Researcher: A lone tyrosine stands out among the many charged residues of this site on a bacterial HTH marR-type domain-containing protein.

The target is: MFNLDDCIGIITSRGTKHIVDAFSSRLAAYNITRVQWIALYYIGRSEGITQKELAEEMDLKESTVARLIDRLEKENTVLRIKDKKDRRVTNLYLTEEGREKREALMPLGETFSKDGIKGISEKDLDTFKEVLNKIVLNVTEKVE

The starting minibinder is: GGVTLSDIIEAIKNIDPSSEDLEEQIKELYRMIKEAFENGEDFSKKAILYLLRAIYLLHKLHNDPSPEIKEELQKVLKELEEMQ

Computed backbone of the complex, before any changes:
Amino acid sequence: MFNLDDCIGIITSRGTKHIVDAFSSRLAAYNITRVQWIALYYIGRSEGITQKELAEEMDLKESTVARLIDRLEKENTVLRIKDKKDRRVTNLYLTEEGREKREALMPLGETFSKDGIKGISEKDLDTFKEVLNKIVLNVTEKVE
Amino acid sequence: GGVTLSDIIEAIKNIDPSSEDLEEQIKELYRMIKEAFENGEDFSKKAILYLLRAIYLLHKLHNDPSPEIKEELQKVLKELEEMQ
């Protein structure tokens, strides 16, 4: 008998929503959204990253990332520099304020991640990642 | 003409980190970097990163004028001069 509540797509969607909401709640005290926090993480990890590359890292549309960066630039946390040879390419850098904000807020993500895996073995986490990846491949790629 | 790497290095050297208008001077440095890279002299991503680090160290010196931070700023400026 089919039961929608047992479908892995529904279970993971509901679980993801709870995890996202919990992290967003922790970030609310610091006036930063989850997507802004993630953007600062990637830009700080790879300064000079292009808007296109950032969109790929975040698995978001380029237009969505462009609007996100507009906001970070207005807040003086990110500096946009267009490539002289190809003005369609935009490189992203942290300002001093953006660097300070990232350094202050990265521990929040580290603590959240540690809290989330509390009491779960490394083996079980690895198995979970593997199984999830297999499920994604089964439903997104069809070779036959 | 346009803004050169030498112009930006010289601007950084002339800034007093204890100045009350440091934030405004830093905003001008960002404008100069953007102008130089987008419209003027084409210099490396490494140069941009060193310039941004120099600005960060200027900001730190405003609140903590330690000899260690001053020494690090001078090292960064030296590296920038060697990129010219």

How do they meet?

Modeller: Every structure and binding verdict here comes from computation, not experiment. The binder's third helix covers that tyrosine, target Tyr93, and reaches an acidic helix bearing Glu96, Glu100 and Glu103. Its second helix follows the target strand from Leu79 to Lys82. The best design at any point is the template for the next variant.

Researcher: Is mutating binder Glu38 to Asp expected to enhance or reduce affinity?

Modeller: It is expected to reduce it. Glu38 touches target Ile81 and Lys82 and hydrogen-bonds to the Lys82 backbone. Aspartate loses these contacts, probably because it is too short, and rearrangements nearby don't compensate.

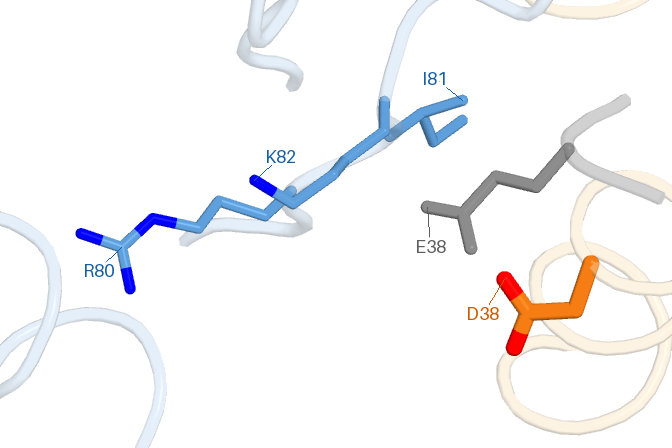
Glu38 to Asp, with the old side chain gray, the new one orange, and target Arg80, Ile81 and Lys82 blue. Throughout, dashed lines are the polar contacts of just the one model drawn; the text counts only contacts that most of the models share.

Researcher: Does Phe37 to Tyr make the binder stickier?

Modeller: Yes, it is predicted to be far stickier, and becomes the template. The ring keeps target Ile81 and also meets Lys84, which now hydrogen-bonds to the binder backbone at Glu41 and Phe43 instead of Gly40. The added hydroxyl may help settle that lysine against the binder's loop.

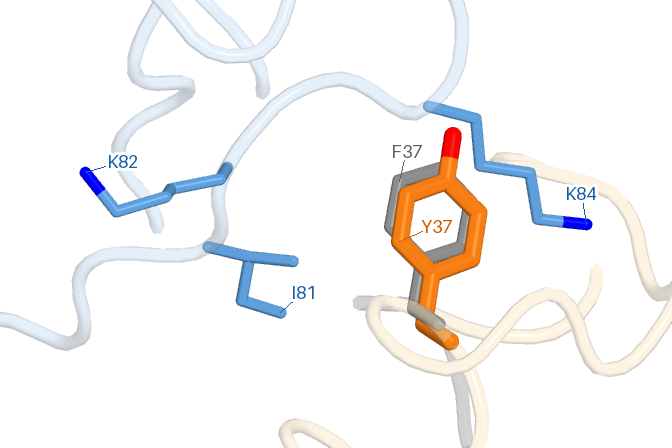
Phe37 to Tyr, with target Ile81, Lys82 and Lys84.

Researcher: How would binding shift with Tyr30 to Gln and Phe43 to Val?

Modeller: It is predicted to weaken. Gln30 gains a hydrogen bond to target Asn76 but gives up tyrosine's bonds to Glu96, while Val43 loses the backbone bond to target Lys84. Either mutation could be responsible.

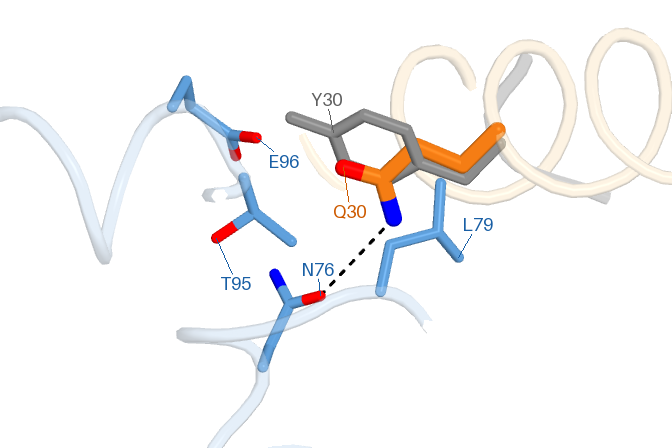
Tyr30 to Gln, with target Asn76, Leu79, Thr95 and Glu96.

Researcher: Should Glu23 to Gln with Asn63 to Lys raise or lower affinity?

Modeller: The pair is expected to raise it, and both join the template. Gln23 removes a negative charge near target Glu97, and Lys63 forms a salt bridge with target Glu100 where asparagine had no lasting contact. Both suit an acidic surface, though their contributions can't be separated.

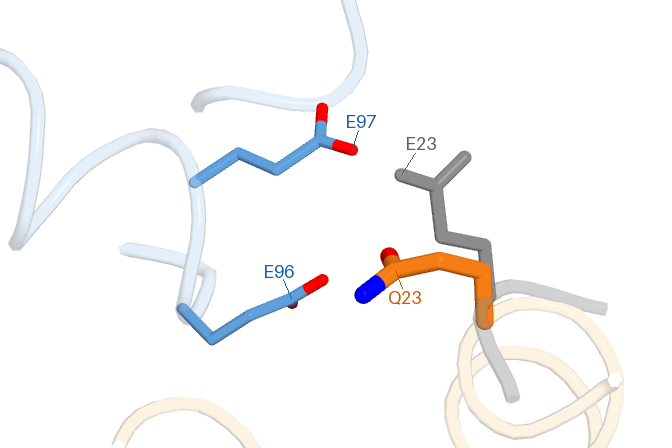
Glu23 to Gln, with target Glu96 and Glu97.

Researcher: Is the binder stickier with Tyr37 to Ile and Lys45 to Gln?

Modeller: No, far less sticky, as modelled. Ile37 retains target Ile81 but not Lys84, and Gln45 trades a salt bridge with target Asp83 for a hydrogen bond to the Glu47 backbone. Together they seem to loosen the hold on the target's Asp83–Lys84 loop.

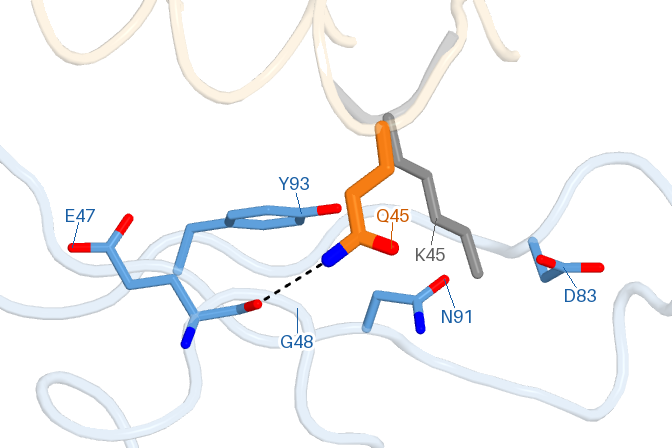
Lys45 to Gln, with target Glu47, Gly48, Asp83, Asn91 and Tyr93.

Researcher: What would Ile48 to Asn and Lys63 to His do to binding?

Modeller: Predicted binding weakens greatly. The variant can't be placed reliably on the target, so its contacts are unknown. In the template, Ile48 nestles against target Ile81 and Tyr93, and Lys63 pairs with target Glu100. Losing hydrophobic contact, positive charge or both could explain it.

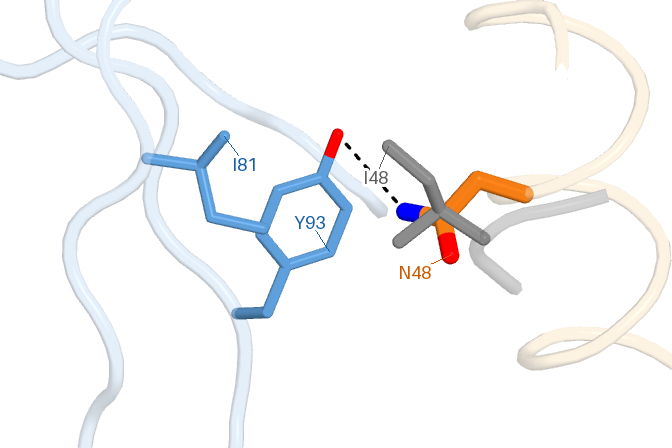
Ile48 to Asn, with target Ile81 and Tyr93.

Researcher: Is Ile26 to Phe likely to be affinity-enhancing or affinity-reducing?

Modeller: It is expected to be enhancing, and is carried forward. Both side chains lie against target Glu96, and binder Asp42 loses a salt bridge to target Lys84. The larger ring may fit more snugly, but the contacts don't explain the gain.

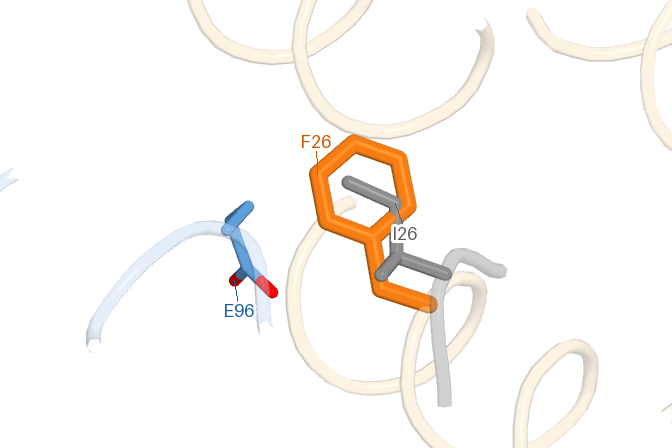
Ile26 to Phe, with target Glu96.

Researcher: Does Tyr56 to Glu make it stickier?

Modeller: No, it is predicted to be about equally sticky, so Tyr56 stays. Glutamate loses contact with target Glu100 and a hydrogen bond to Glu103, but gains a salt bridge with Arg99, perhaps an even trade.

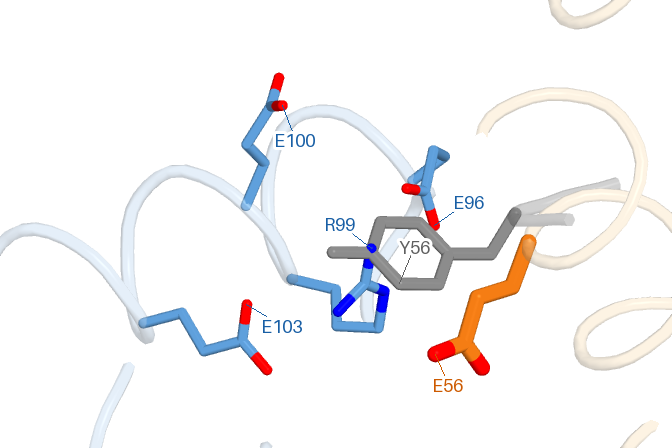
Tyr56 to Glu, with target Glu96, Arg99, Glu100 and Glu103.

Researcher: How would binding respond to His59 to Arg plus Glu79 to Lys?

Modeller: It would be expected to weaken. His59 rests against target Glu96 and Glu100, hydrogen-bonding to the latter. Arginine forms salt bridges with both, and binder position 79 stays off the interface, so the contacts offer no clear cause.

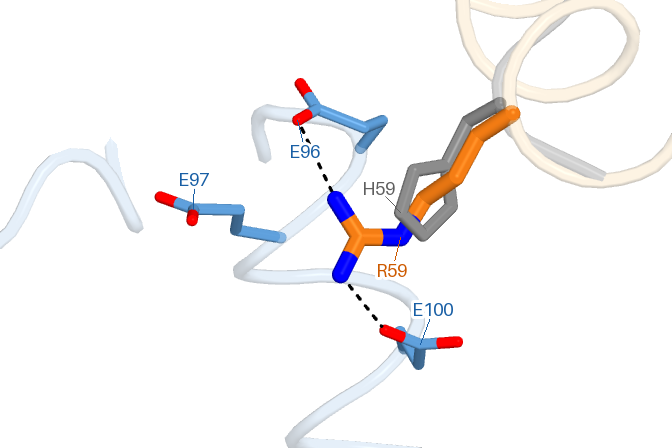
His59 to Arg, with target Glu96, Glu97 and Glu100.

Researcher: Should Leu58 to Ile enhance or reduce affinity?

Modeller: It is expected to do neither. Neither side chain steadily touches the target, and the template is unchanged.

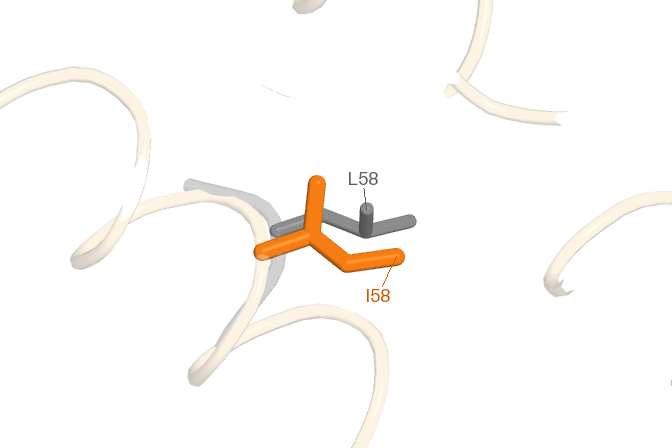
Leu58 to Ile, with no target residue close enough to draw.

Researcher: Does His59 to Arg alone make the binder stickier?

Modeller: No, the prediction is less sticky, despite the same salt bridges to target Glu96 and Glu100. Arginine alone is therefore enough to cause a loss. Compact histidine may fit here better than a long, flexible chain.

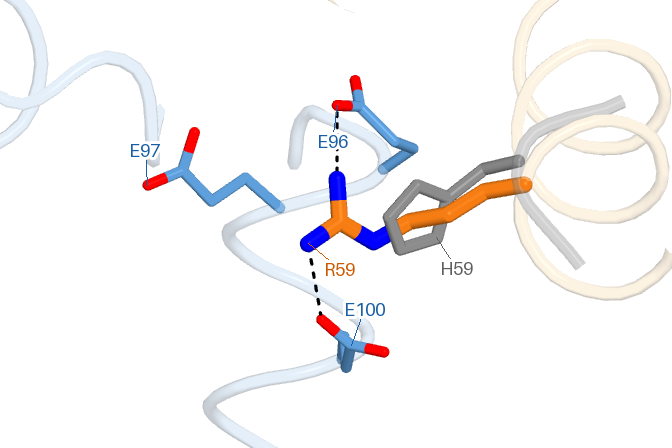
His59 to Arg, beside target Glu96, Glu97 and Glu100.

Researcher: How would binding shift if the binder took on Glu71 to Lys?

Modeller: It is not predicted to shift, so Glu71 stays. This position on the binder's fourth helix has no lasting target contact with either charge.

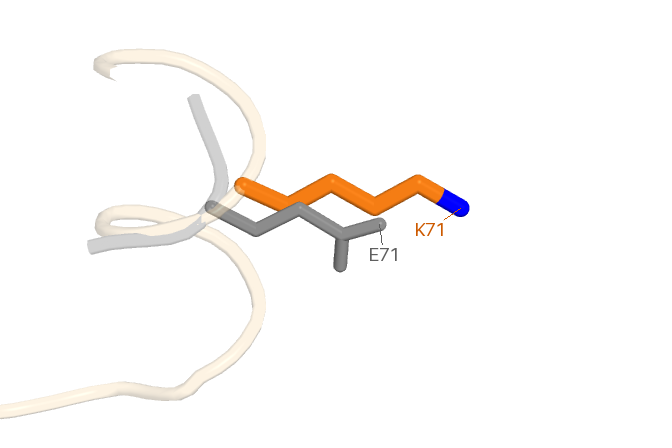
Glu71 to Lys, with no target residue close enough to draw.

Researcher: Would Leu49 to Val raise or lower affinity?

Modeller: Neither is expected. Leucine leans on target Glu47 and Tyr93, whereas valine only grazes them, suggesting that close contact here adds little. The template keeps leucine.

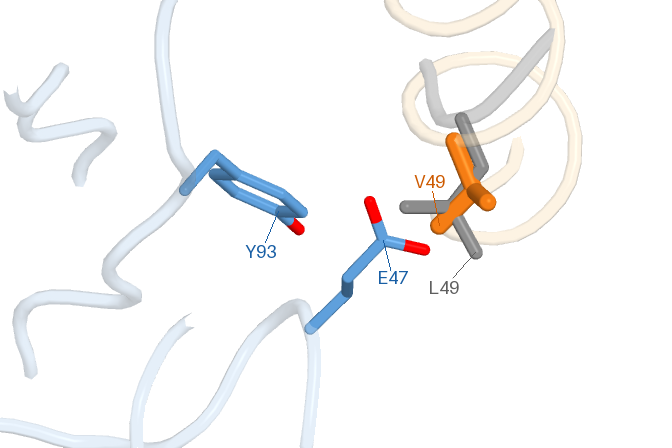
Leu49 to Val, with target Glu47 and Tyr93.

Researcher: Is the Gln23 to Lys variant stickier?

Modeller: No, it is modelled as about equally sticky, and Gln23 stays. A salt bridge replaces the hydrogen bond to target Glu97. Once the like charge is gone, an opposite one apparently adds little.

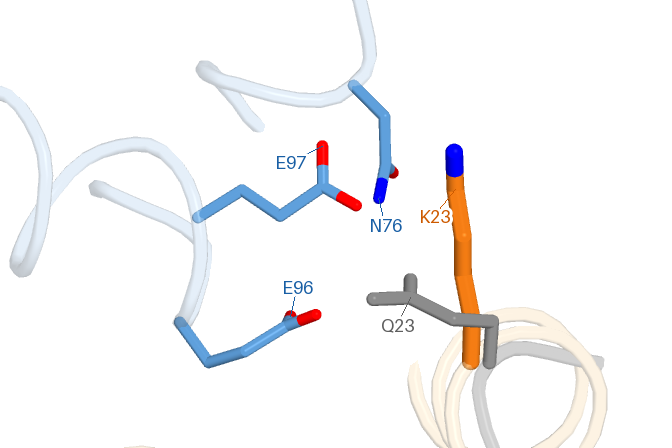
Gln23 to Lys, with target Asn76, Glu96 and Glu97.

Researcher: How would binding change with Phe43 to Val and His59 to Arg?

Modeller: It is predicted to weaken sharply. Arg59 pairs with target Glu96 but loses Glu100, and target Lys84 bonds to the binder backbone at Gly40 instead of positions 41 and 43. The drop exceeds that with arginine alone, so valine seems to add a cost in this combination.

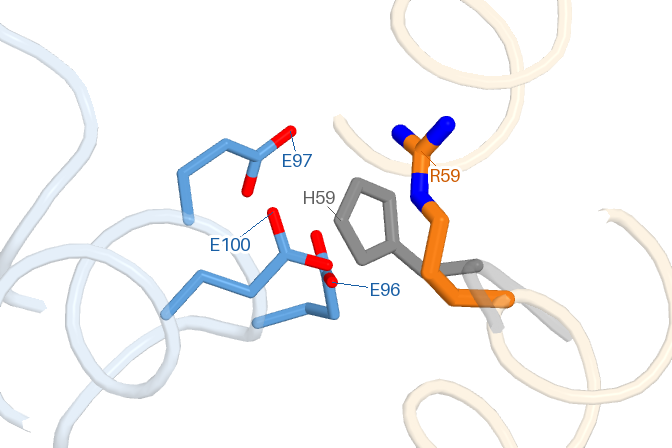
His59 to Arg, near target Glu96, Glu97 and Glu100.

Researcher: Is Ile55 to Leu with His59 to Arg expected to enhance or reduce affinity?

Modeller: A large reduction is expected. Either residue at binder position 55 only brushes target Glu96, while Arg59 bridges to Glu96 and Glu100 and also touches Glu97. These contacts don't explain why the pair fares worse than arginine alone.

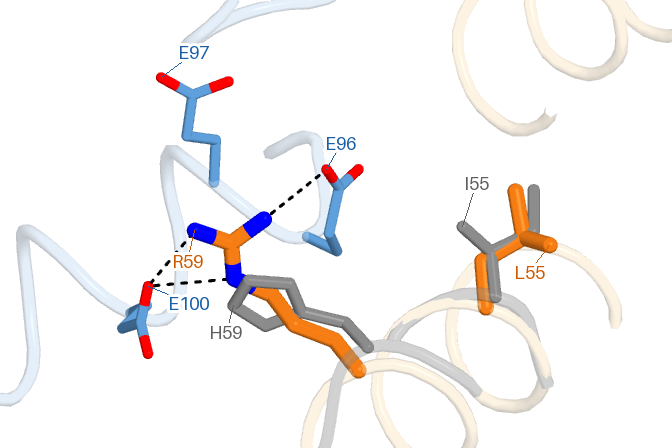
His59 to Arg and Ile55 to Leu, with target Glu96, Glu97 and Glu100.

Researcher: Do Phe43 to Val and Leu49 to Val make the binder stickier?

Modeller: No, predicted stickiness is about the same, and neither is kept. Val49 retains target Glu47 but loses Tyr93. Val43 here preserves the backbone bond to target Lys84, which may be why it is tolerated.

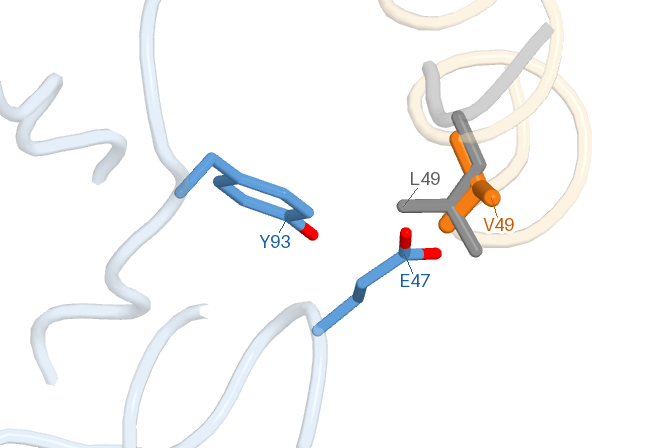
Leu49 to Val, beside target Glu47 and Tyr93.

Researcher: Which design comes out best?

Modeller: The one carrying Glu23 to Gln, Ile26 to Phe, Phe37 to Tyr and Asn63 to Lys. Its interface is modelled with confidence, and its predicted binding is far better than at the start.

Its sequence is: GGVTLSDIIEAIKNIDPSSEDLQEQFKELYRMIKEAYENGEDFSKKAILYLLRAIYLLHKLHKDPSPEIKEELQKVLKELEEMQ

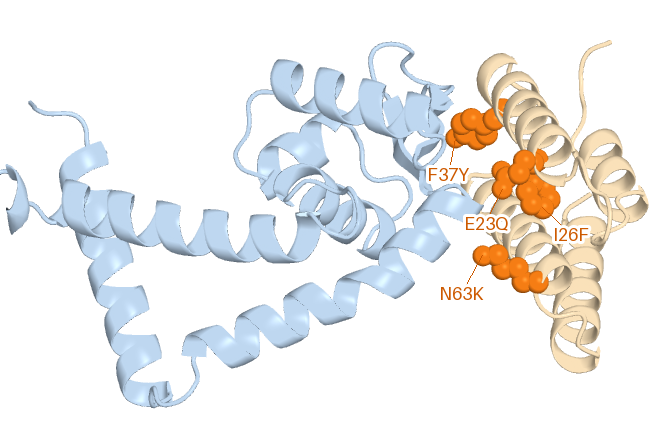
The final complex, with the target pale blue, the binder pale orange and the mutated side chains as orange spheres.

Researcher: What does this target want from a binder?

Modeller: Along the target's strands and loop, the predictions favor binder Tyr37 against Ile81 and Lys84, and glutamate's reach at position 38 for the Lys82 backbone. They also support keeping the binder's hydrophobic Ile48, positive Lys45 and hydrogen-bonding Tyr30, though each is judged only from paired mutations.

Against the acidic helix, they favor aromatic Phe26, compact His59, and neutral Gln23 together with positive Lys63. Binder positions 49 and 56 show some latitude.

They argue against shortening Glu38, disturbing the binder loop's backbone bonds to target Lys84, or placing arginine at binder position 59, however attractive its salt bridges look.